Designing an antibody against a bacterial GIY-YIG domain-containing protein

Target, a bacterial GIY-YIG domain-containing protein, whose residues carry no prefix: MKRRSDRNYVLYSVTCSDTGDFYIGLTVATGRAFLRSVKVRWQKHVSRAYRENKAWAFCDFLRNNADADFRYEVIEVIRGRKNAYQRERELIAEFEPTLNTF

Starting antibody Fv, with heavy (H:) and light (L:) chains each numbered sequentially: VH: DVQLQESGPGLVKPSQSLSLTCSVTGYSITKRYPWNWIRQFPGNKLEWMGYINFFEFTGYNPSLKNRVSITRDTSKNQFFLKLNSVTAEDTARYYCTRFNSEDGYWGQGTLVTVSA VL: DIVMTQSQKFMSTSVGDRVSITCKASQNINNYVAWYQQKPGQSPKLLIYSASNRYTGVPDRFTGSGSGTDFTLTINNMKSEDLADYFCQQQRKAPATFGAGTKLELK

Predicted structure:
Amino acid sequence: MKRRSDRNYVLYSVTCSDTGDFYIGLTVATGRAFLRSVKVRWQKHVSRAYRENKAWAFCDFLRNNADADFRYEVIEVIRGRKNAYQRERELIAEFEPTLNTF
Amino acid sequence: DVQLQESGPGLVKPSQSLSLTCSVTGYSITKRYPWNWIRQFPGNKLEWMGYINFFEFTGYNPSLKNRVSITRDTSKNQFFLKLNSVTAEDTARYYCTRFNSEDGYWGQGTLVTVSA
Amino acid sequence: DIVMTQSQKFMSTSVGDRVSITCKASQNINNYVAWYQQKPGQSPKLLIYSASNRYTGVPDRFTGSGSGTDFTLTINNMKSEDLADYFCQQQRKAPATFGAGTKLELK
């Protein structure tokens, strides 16, 4: 069984089609169903936004746009936890997504 | 000091395609905002046409999706509008814009006349 | 599509007046309304976003109000430089849509 530091990670984007606002995130891959892993992770974010009622811009956006048409994309798959977190930071710096907290 | 500048032919014949370029300076078209085309008809009516974002995902006005395409060239920091099968009803001032729910930068606009 | 209705096409006003321009959405759009000003020969300029937030550089005599379906742009102490077309715009659901505009004119 592979350690978390030695697993594949999926770097992904989620775009609100209505507004163009987008999020870049990271999740551990569960097998080779990479897009499913992304959708599951995103549903967790939505559920937390409703459950925790935090005032963060990301959570406010999700509560106000839960019925939005979201497009999910796999950006890349990367091996290793450290490599994945570094790549996530690089992508966020490069694209400056509107829904990521800085 | 973000600037958007539209360019392209001012006159297009019916049934042909309209092609416009938006040249962007002072900000990368790969960052943060969707990049849009909006047109304004005689009589001032405004119509959103569509956008392209950082990942080249596009969204189009359903009234135009069969005729409209938006593409980009990140090496030139430019994005493009193509509108097929034009008629006189497509005569308008065409704007490229950077906007979302909290921002709105518009280019100067370019007049395109569709006439035989 | 969400229809944005500005019922007054023209408004006559004087310098110093308080002017209120209304906009009605065909369905609930929360606060996802922007107001734009357009002077002859110029591109639209953003005044108000999210129904009530002034954009950078916009004088405080411009205020936006409303939520849900009914929205108002108010200009306190009208100045001659405020003579323009004013458009409301929603971005709650694609396609983004605009009101037909309200033109301010001098009496």

All structures and changes in binding described here are predictions, not measurements.

1. What happens with arginine in place of H:Asn53, in CDR-H2? The substitution is predicted to impair binding. The asparagine only grazes Thr15, on a target strand, and with the longer, charged arginine the complex cannot be modelled reliably. So faint a starting contact does not explain the loss, and the starting antibody remains the template.

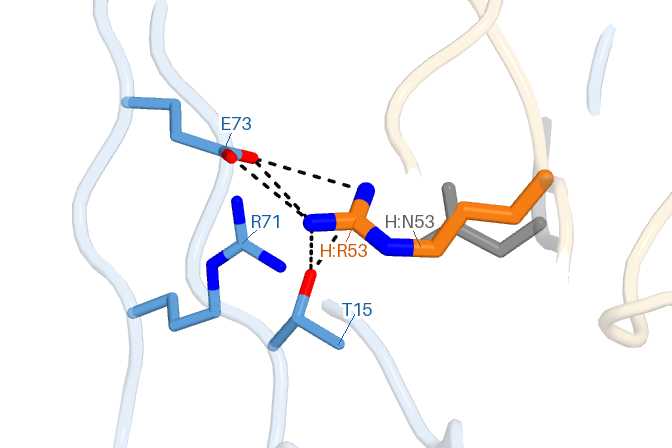
Arginine in place of H:Asn53 near Thr15, Arg71 and Glu73, with the old side chain gray, the new one orange and target residues blue. These views use one predicted model apiece and draw its polar contacts as dashes; the text follows the consensus of the predictions, so the two can differ.

2. How does a design fare with aspartate in place of H:Thr30, in CDR-H1, and phenylalanine in place of L:Tyr32, in CDR-L1? It underperforms in silico, and its placement is uncertain. In the template, the threonine rests against Phe95 and the tyrosine hydrogen-bonds to Asn65. Aspartate would bring negative charge near Glu94, while phenylalanine lacks the hydroxyl for a side-chain hydrogen bond. Either could be responsible.

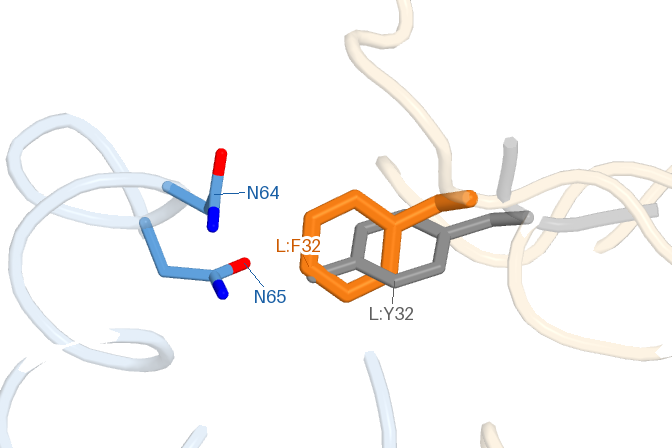
Phenylalanine in place of L:Tyr32, with Asn64 and Asn65.

3. What follows from asparagine in place of H:Tyr51, in CDR-H2, with proline in place of L:Ala94, in CDR-L3? The pair is predicted to destabilize the complex severely, leaving no dependable model. The tyrosine lies against Ser17 and Gly20 and hydrogen-bonds to the Ser17 backbone, while the alanine's backbone bonds to Asp18. Asparagine is much shorter than tyrosine and proline has no backbone NH, so both may loosen the hold on this target loop.

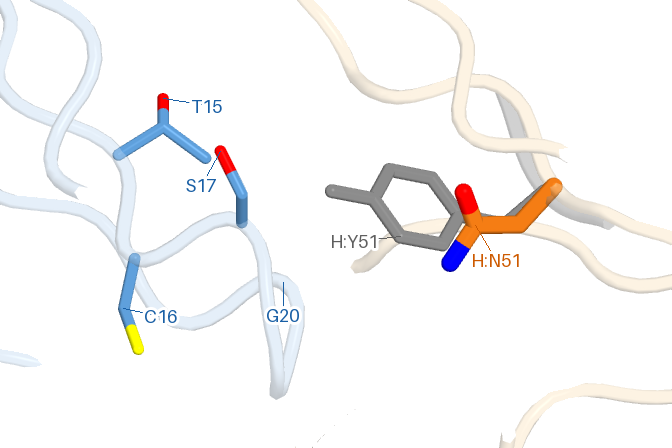
Asparagine in place of H:Tyr51, laid onto the template's pose, with Thr15, Cys16, Ser17 and Gly20.

4. What is the effect of arginine in place of L:Asn30, in CDR-L1? It is predicted to be damaging. The asparagine merely brushes Asn64, in a target helix, and the variant settles into no trustworthy arrangement. The contacts offer no clear cause.

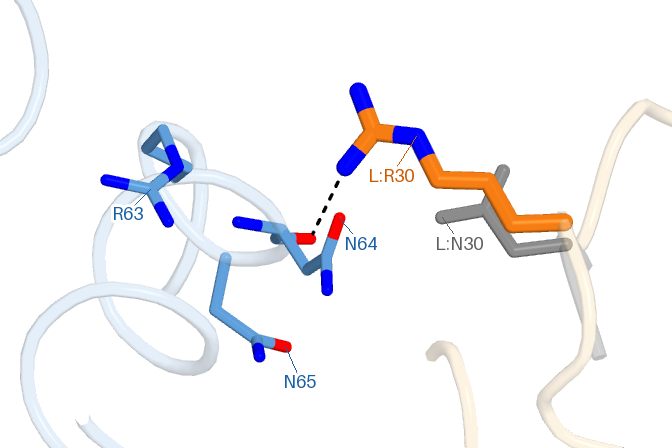
Arginine in place of L:Asn30, with Arg63, Asn64 and Asn65.

5. What about phenylalanine in place of H:Tyr51, on its own? This is predicted to impair binding. The ring still meets Gly20, but it loses both its packing against Ser17 and the hydrogen bond to that residue's backbone. Since the side chains differ only by a hydroxyl, that group appears to help anchor the loop. The template keeps its tyrosine.

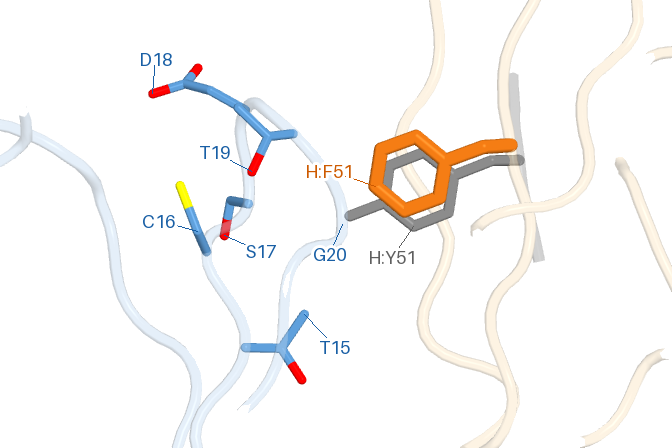
Phenylalanine in place of H:Tyr51, beside the target stretch from Thr15 to Gly20.

6. How does asparagine in place of L:Ala94 compare? It is predicted to be tolerated, with no real gain. Like alanine, it lies against Asp18 and bonds to it through the backbone, and it adds a hydrogen bond to the Ser17 backbone. The new bond may only repay the cost of taking a polar group out of water. Alanine stays.

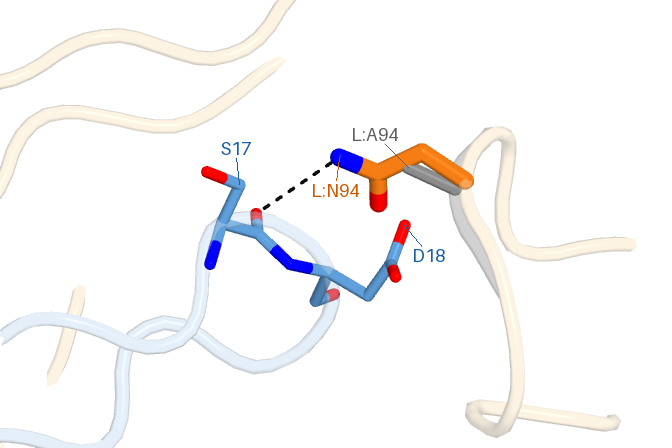
Asparagine in place of L:Ala94, with Ser17 and Asp18.

7. What does arginine in place of H:Thr30 do? Predicted binding is about unchanged. Packing on Phe95 gives way to a salt bridge with Glu94, and H:Tyr51 gains contact with Thr19, but neighboring H:Lys31 loses its hydrogen bonds to the backbone of Ala93 and Glu94. Gains and losses seem to cancel, and the substitution is not kept.

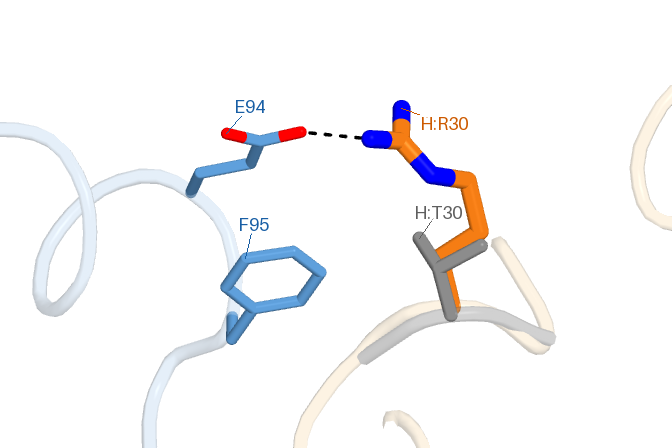
Arginine in place of H:Thr30, with Glu94 and Phe95.

8. And arginine in place of H:Gly59, in CDR-H2? This is predicted to improve binding. Glycine has no lasting contact with the target, whereas arginine hydrogen-bonds to the side chain and backbone of Ser17 and forms a salt bridge with Asp18. Its reach and charge seem well matched to this acidic loop. Further hydrogen bonds appear from H:Arg32 to the Pro97 backbone, H:Ser101 to Asp21, and L:Gln91 to the Thr19 backbone. This design becomes the template.

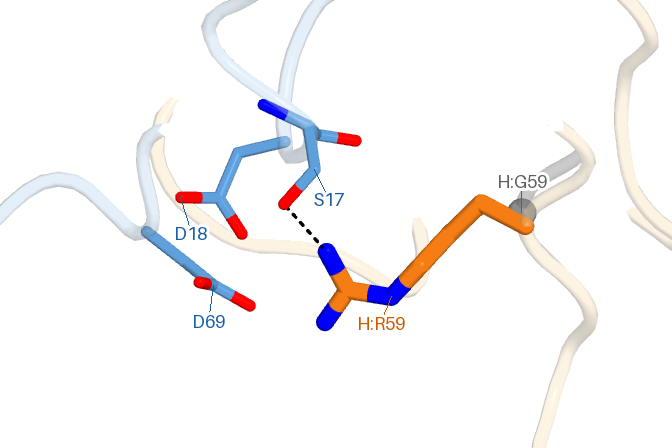
Arginine in place of H:Gly59, with Ser17, Asp18 and Asp69.

9. What comes of proline in place of H:Arg32, in CDR-H1, and arginine in place of L:Lys93, in CDR-L3? The design underperforms badly in silico, and how it would sit is unclear. H:Arg32 pairs backbone to backbone with Phe95, hydrogen-bonds to the backbone of Glu96 and Pro97, and lies against Glu96 and Thr98. Proline offers neither a backbone NH nor a long polar side chain. It is the likelier cause, since arginine retains the charge with which L:Lys93 engages Asp18, but neither substitution is tested alone.

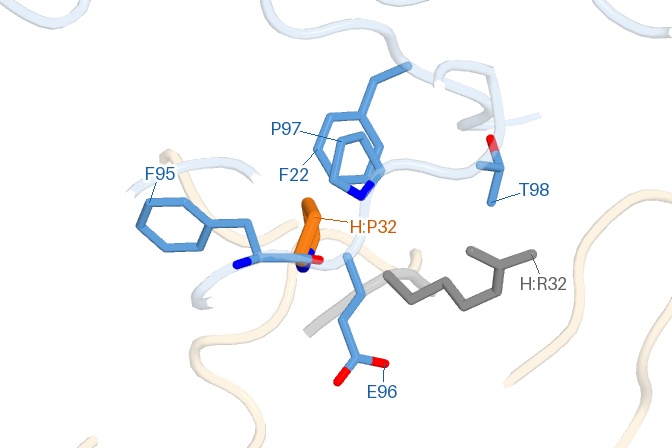
Proline in place of H:Arg32, laid onto the template's pose, with Phe22 and Phe95 through Thr98.

10. What changes with leucine in place of H:Phe55, in CDR-H2? The substitution is predicted to be neutral. Phenylalanine covers Glu73 and Ile75, while the smaller leucine reaches only Glu73. The aromatic ring and its contact with Ile75 therefore seem dispensable, though the template is unchanged.

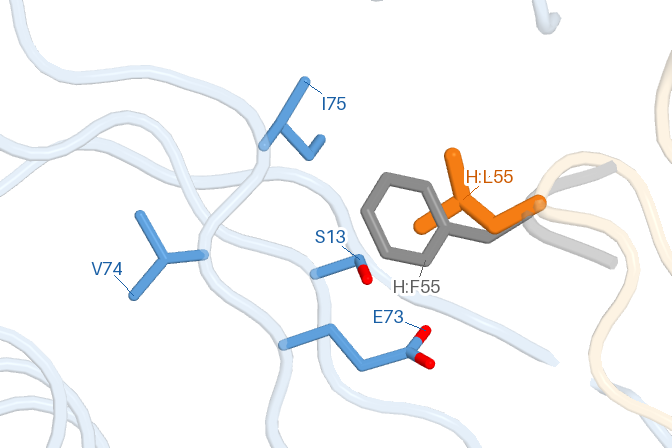
Leucine in place of H:Phe55, with Ser13, Glu73, Val74 and Ile75.

11. How do leucine in place of H:Arg59 and threonine in place of H:Ser101, in CDR-H3, perform together? They are predicted to stabilize the complex. Leucine trades arginine's hydrogen bonds and salt bridge for packing on Ser17, and threonine rests on Thr19 instead of bonding to Asp21. H:Tyr51 also loses its packing on Ser17, L:Ala94 its packing on Asp18, and L:Gln91 its bond to Thr19. The new nonpolar contacts may compensate, but they do not readily explain the gain, and neither substitution can be credited alone. Both enter the template.

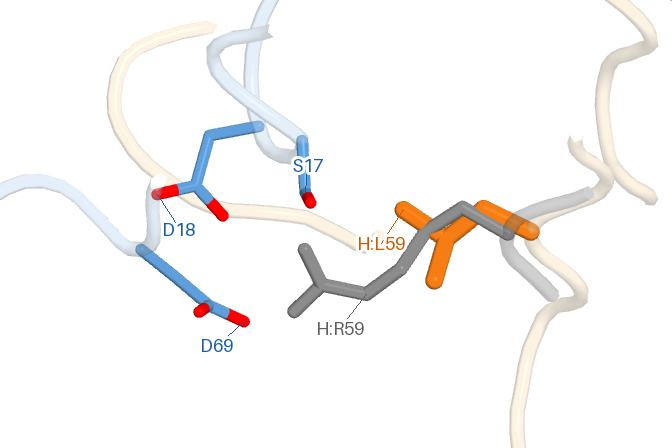
Leucine in place of H:Arg59, with Ser17, Asp18 and Asp69.

12. What results from serine in place of both H:Pro34, in CDR-H1, and H:Asn100, in CDR-H3? The pair is predicted to impair binding greatly, and no reliable arrangement emerges. Proline only skims Thr19 and Gly20, and asparagine only skims Thr19. These light contacts hardly account for the loss, so one or both residues may help shape the antibody's loops. Both are retained.

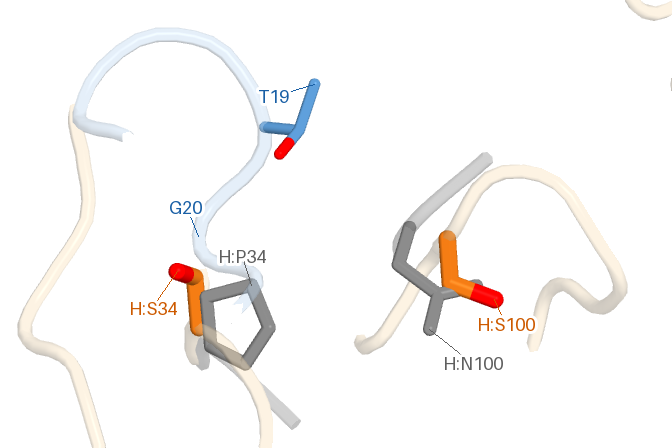
Serine in place of H:Pro34 and H:Asn100, laid onto the template's pose, with Thr19 and Gly20.

13. What if leucine in place of H:Phe55 is combined with glutamine in place of L:Arg92, in CDR-L3? This design outperforms the template in silico. Leucine again keeps Glu73 and releases Ile75. The arginine is by now only loosely near Asp18, Asn64 and Asn65, whereas glutamine's amide can both donate and accept hydrogen bonds, and the new residue bonds to Asn65 and the Asn64 backbone. L:Asn30 gains packing on Asn64 and L:Lys93 on Asp18, while H:Tyr51 loses it on Gly20. Leucine's neutrality in design 10 points toward glutamine, although that template differs. Both are carried forward.

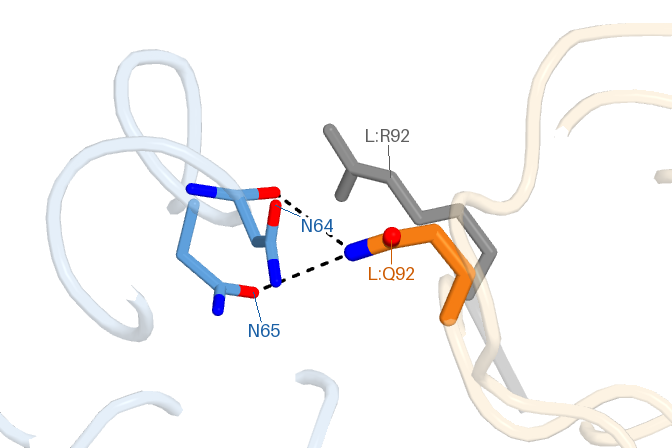
Glutamine in place of L:Arg92, with Asn64 and Asn65.

14. Where do arginine in place of H:Leu55 and methionine in place of H:Phe57, both in CDR-H2, lead? They are predicted to be highly damaging, and the variant cannot be placed with confidence. Leucine sits against Glu73, and phenylalanine against Ser17 and Arg71. A charged side chain may fit poorly where nonpolar ones serve, or flexible methionine may fail to replace the flat ring. The design does not separate these possibilities.

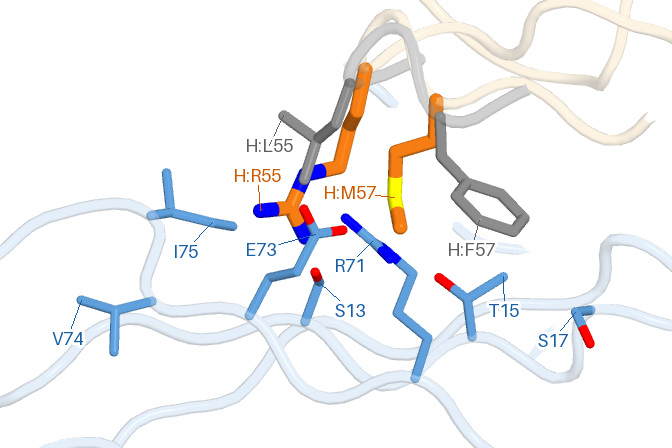
Arginine in place of H:Leu55 and methionine in place of H:Phe57, laid onto the template's pose, with Thr15, Ser17, Arg71, Glu73 and Ile75.

15. What happens with proline in place of H:Phe54, in CDR-H2, and arginine in place of H:Leu59? Binding is predicted to improve. Proline keeps phenylalanine's contact with Phe22 but not with Phe95, and arginine replaces leucine's packing with its earlier bonds to Ser17 and Asp18. H:Tyr51 gains contact with Thr19 and a bond to the Gly20 backbone, while H:Arg32 exchanges its bond to the Glu96 backbone for one to the target's Thr101. H:Thr30 leaves Phe95, and H:Leu55 leaves Glu73. Proline may stiffen the loop while arginine secures it, but their shares are unknown. This becomes the template.

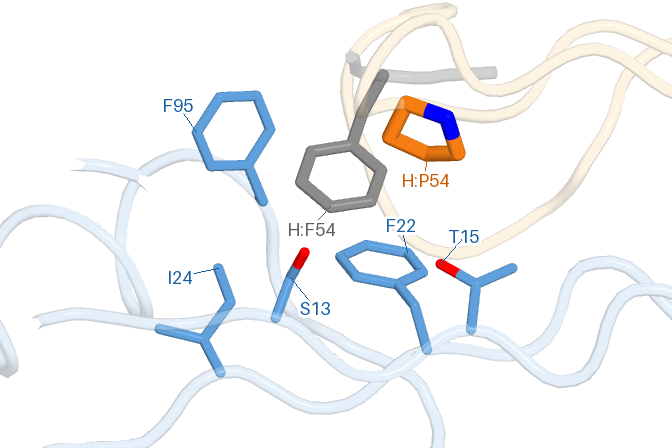
Proline in place of H:Phe54, with Ser13, Thr15, Phe22, Ile24 and Phe95.

16. How does this template respond to arginine in place of both H:Asn53 and L:Asn30? The pair is predicted to be tolerated, without advantage. H:Arg53 gives up a bond to the Gly20 backbone, but hydrogen-bonds to Thr15, packs against Thr15 and Phe22, and forms a salt bridge with Glu73. L:Arg30 still touches Asn64 but no longer bonds to its backbone. H:Pro54, H:Leu55 and H:Phe57 gain contacts with Phe95, Ile24 and Glu73 respectively, while H:Tyr51 loses its new ones with Thr19 and Gly20. Each arginine alone underperforms in the starting antibody, so their effects seem to depend on context. Neither is kept.

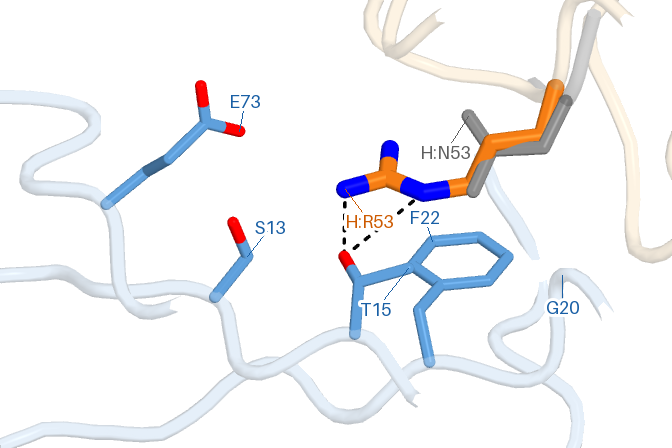
Arginine in place of H:Asn53, with Ser13, Thr15, Gly20, Phe22 and Glu73.

The best overall is design 15, predicted to bind far better than the starting antibody, with a confidently modelled interface. It carries H:Pro54, H:Leu55, H:Arg59, H:Thr101 and L:Gln92.

Its sequence is: VH: DVQLQESGPGLVKPSQSLSLTCSVTGYSITKRYPWNWIRQFPGNKLEWMGYINPLEFTRYNPSLKNRVSITRDTSKNQFFLKLNSVTAEDTARYYCTRFNTEDGYWGQGTLVTVSA VL: DIVMTQSQKFMSTSVGDRVSITCKASQNINNYVAWYQQKPGQSPKLLIYSASNRYTGVPDRFTGSGSGTDFTLTINNMKSEDLADYFCQQQQKAPATFGAGTKLELK

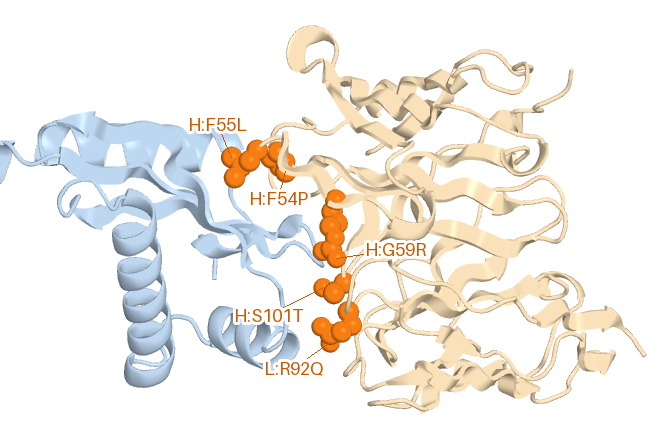
The whole final complex, with the target pale blue, the antibody pale orange and side chains that differ from the start as orange spheres.

Against this target, the predictions favor a close hold on the loop from Ser17 to Gly20. That means tyrosine, with its hydroxyl, at H:51, and a residue at L:94 whose backbone can bond to Asp18. At H:59 they favor arginine over glycine, though leucine also serves in an improved design. Around Phe95, they favor keeping H:Lys31 and H:Arg32, which bond to the target backbone and engage Glu96.

The strand surface appears to suit nonpolar side chains: H:Pro54 on Phe22, H:Leu55 on Phe22 and Phe95, and H:Phe57 on Thr15, Ser17 and Arg71. Asn64 and Asn65 appear to suit neutral hydrogen-bonding partners, namely L:Asn30, L:Tyr32 and L:Gln92.

The predictions disfavor losing the H:Tyr51 hydroxyl. On the evidence of paired substitutions only, they also caution against proline at H:32 or L:94, serine at H:34 and H:100, aspartate at H:30 with phenylalanine at L:32, and arginine at H:55 with methionine at H:57. A new salt bridge is no guarantee of better predicted binding, especially when it comes at the expense of hydrogen bonds to the target's backbone.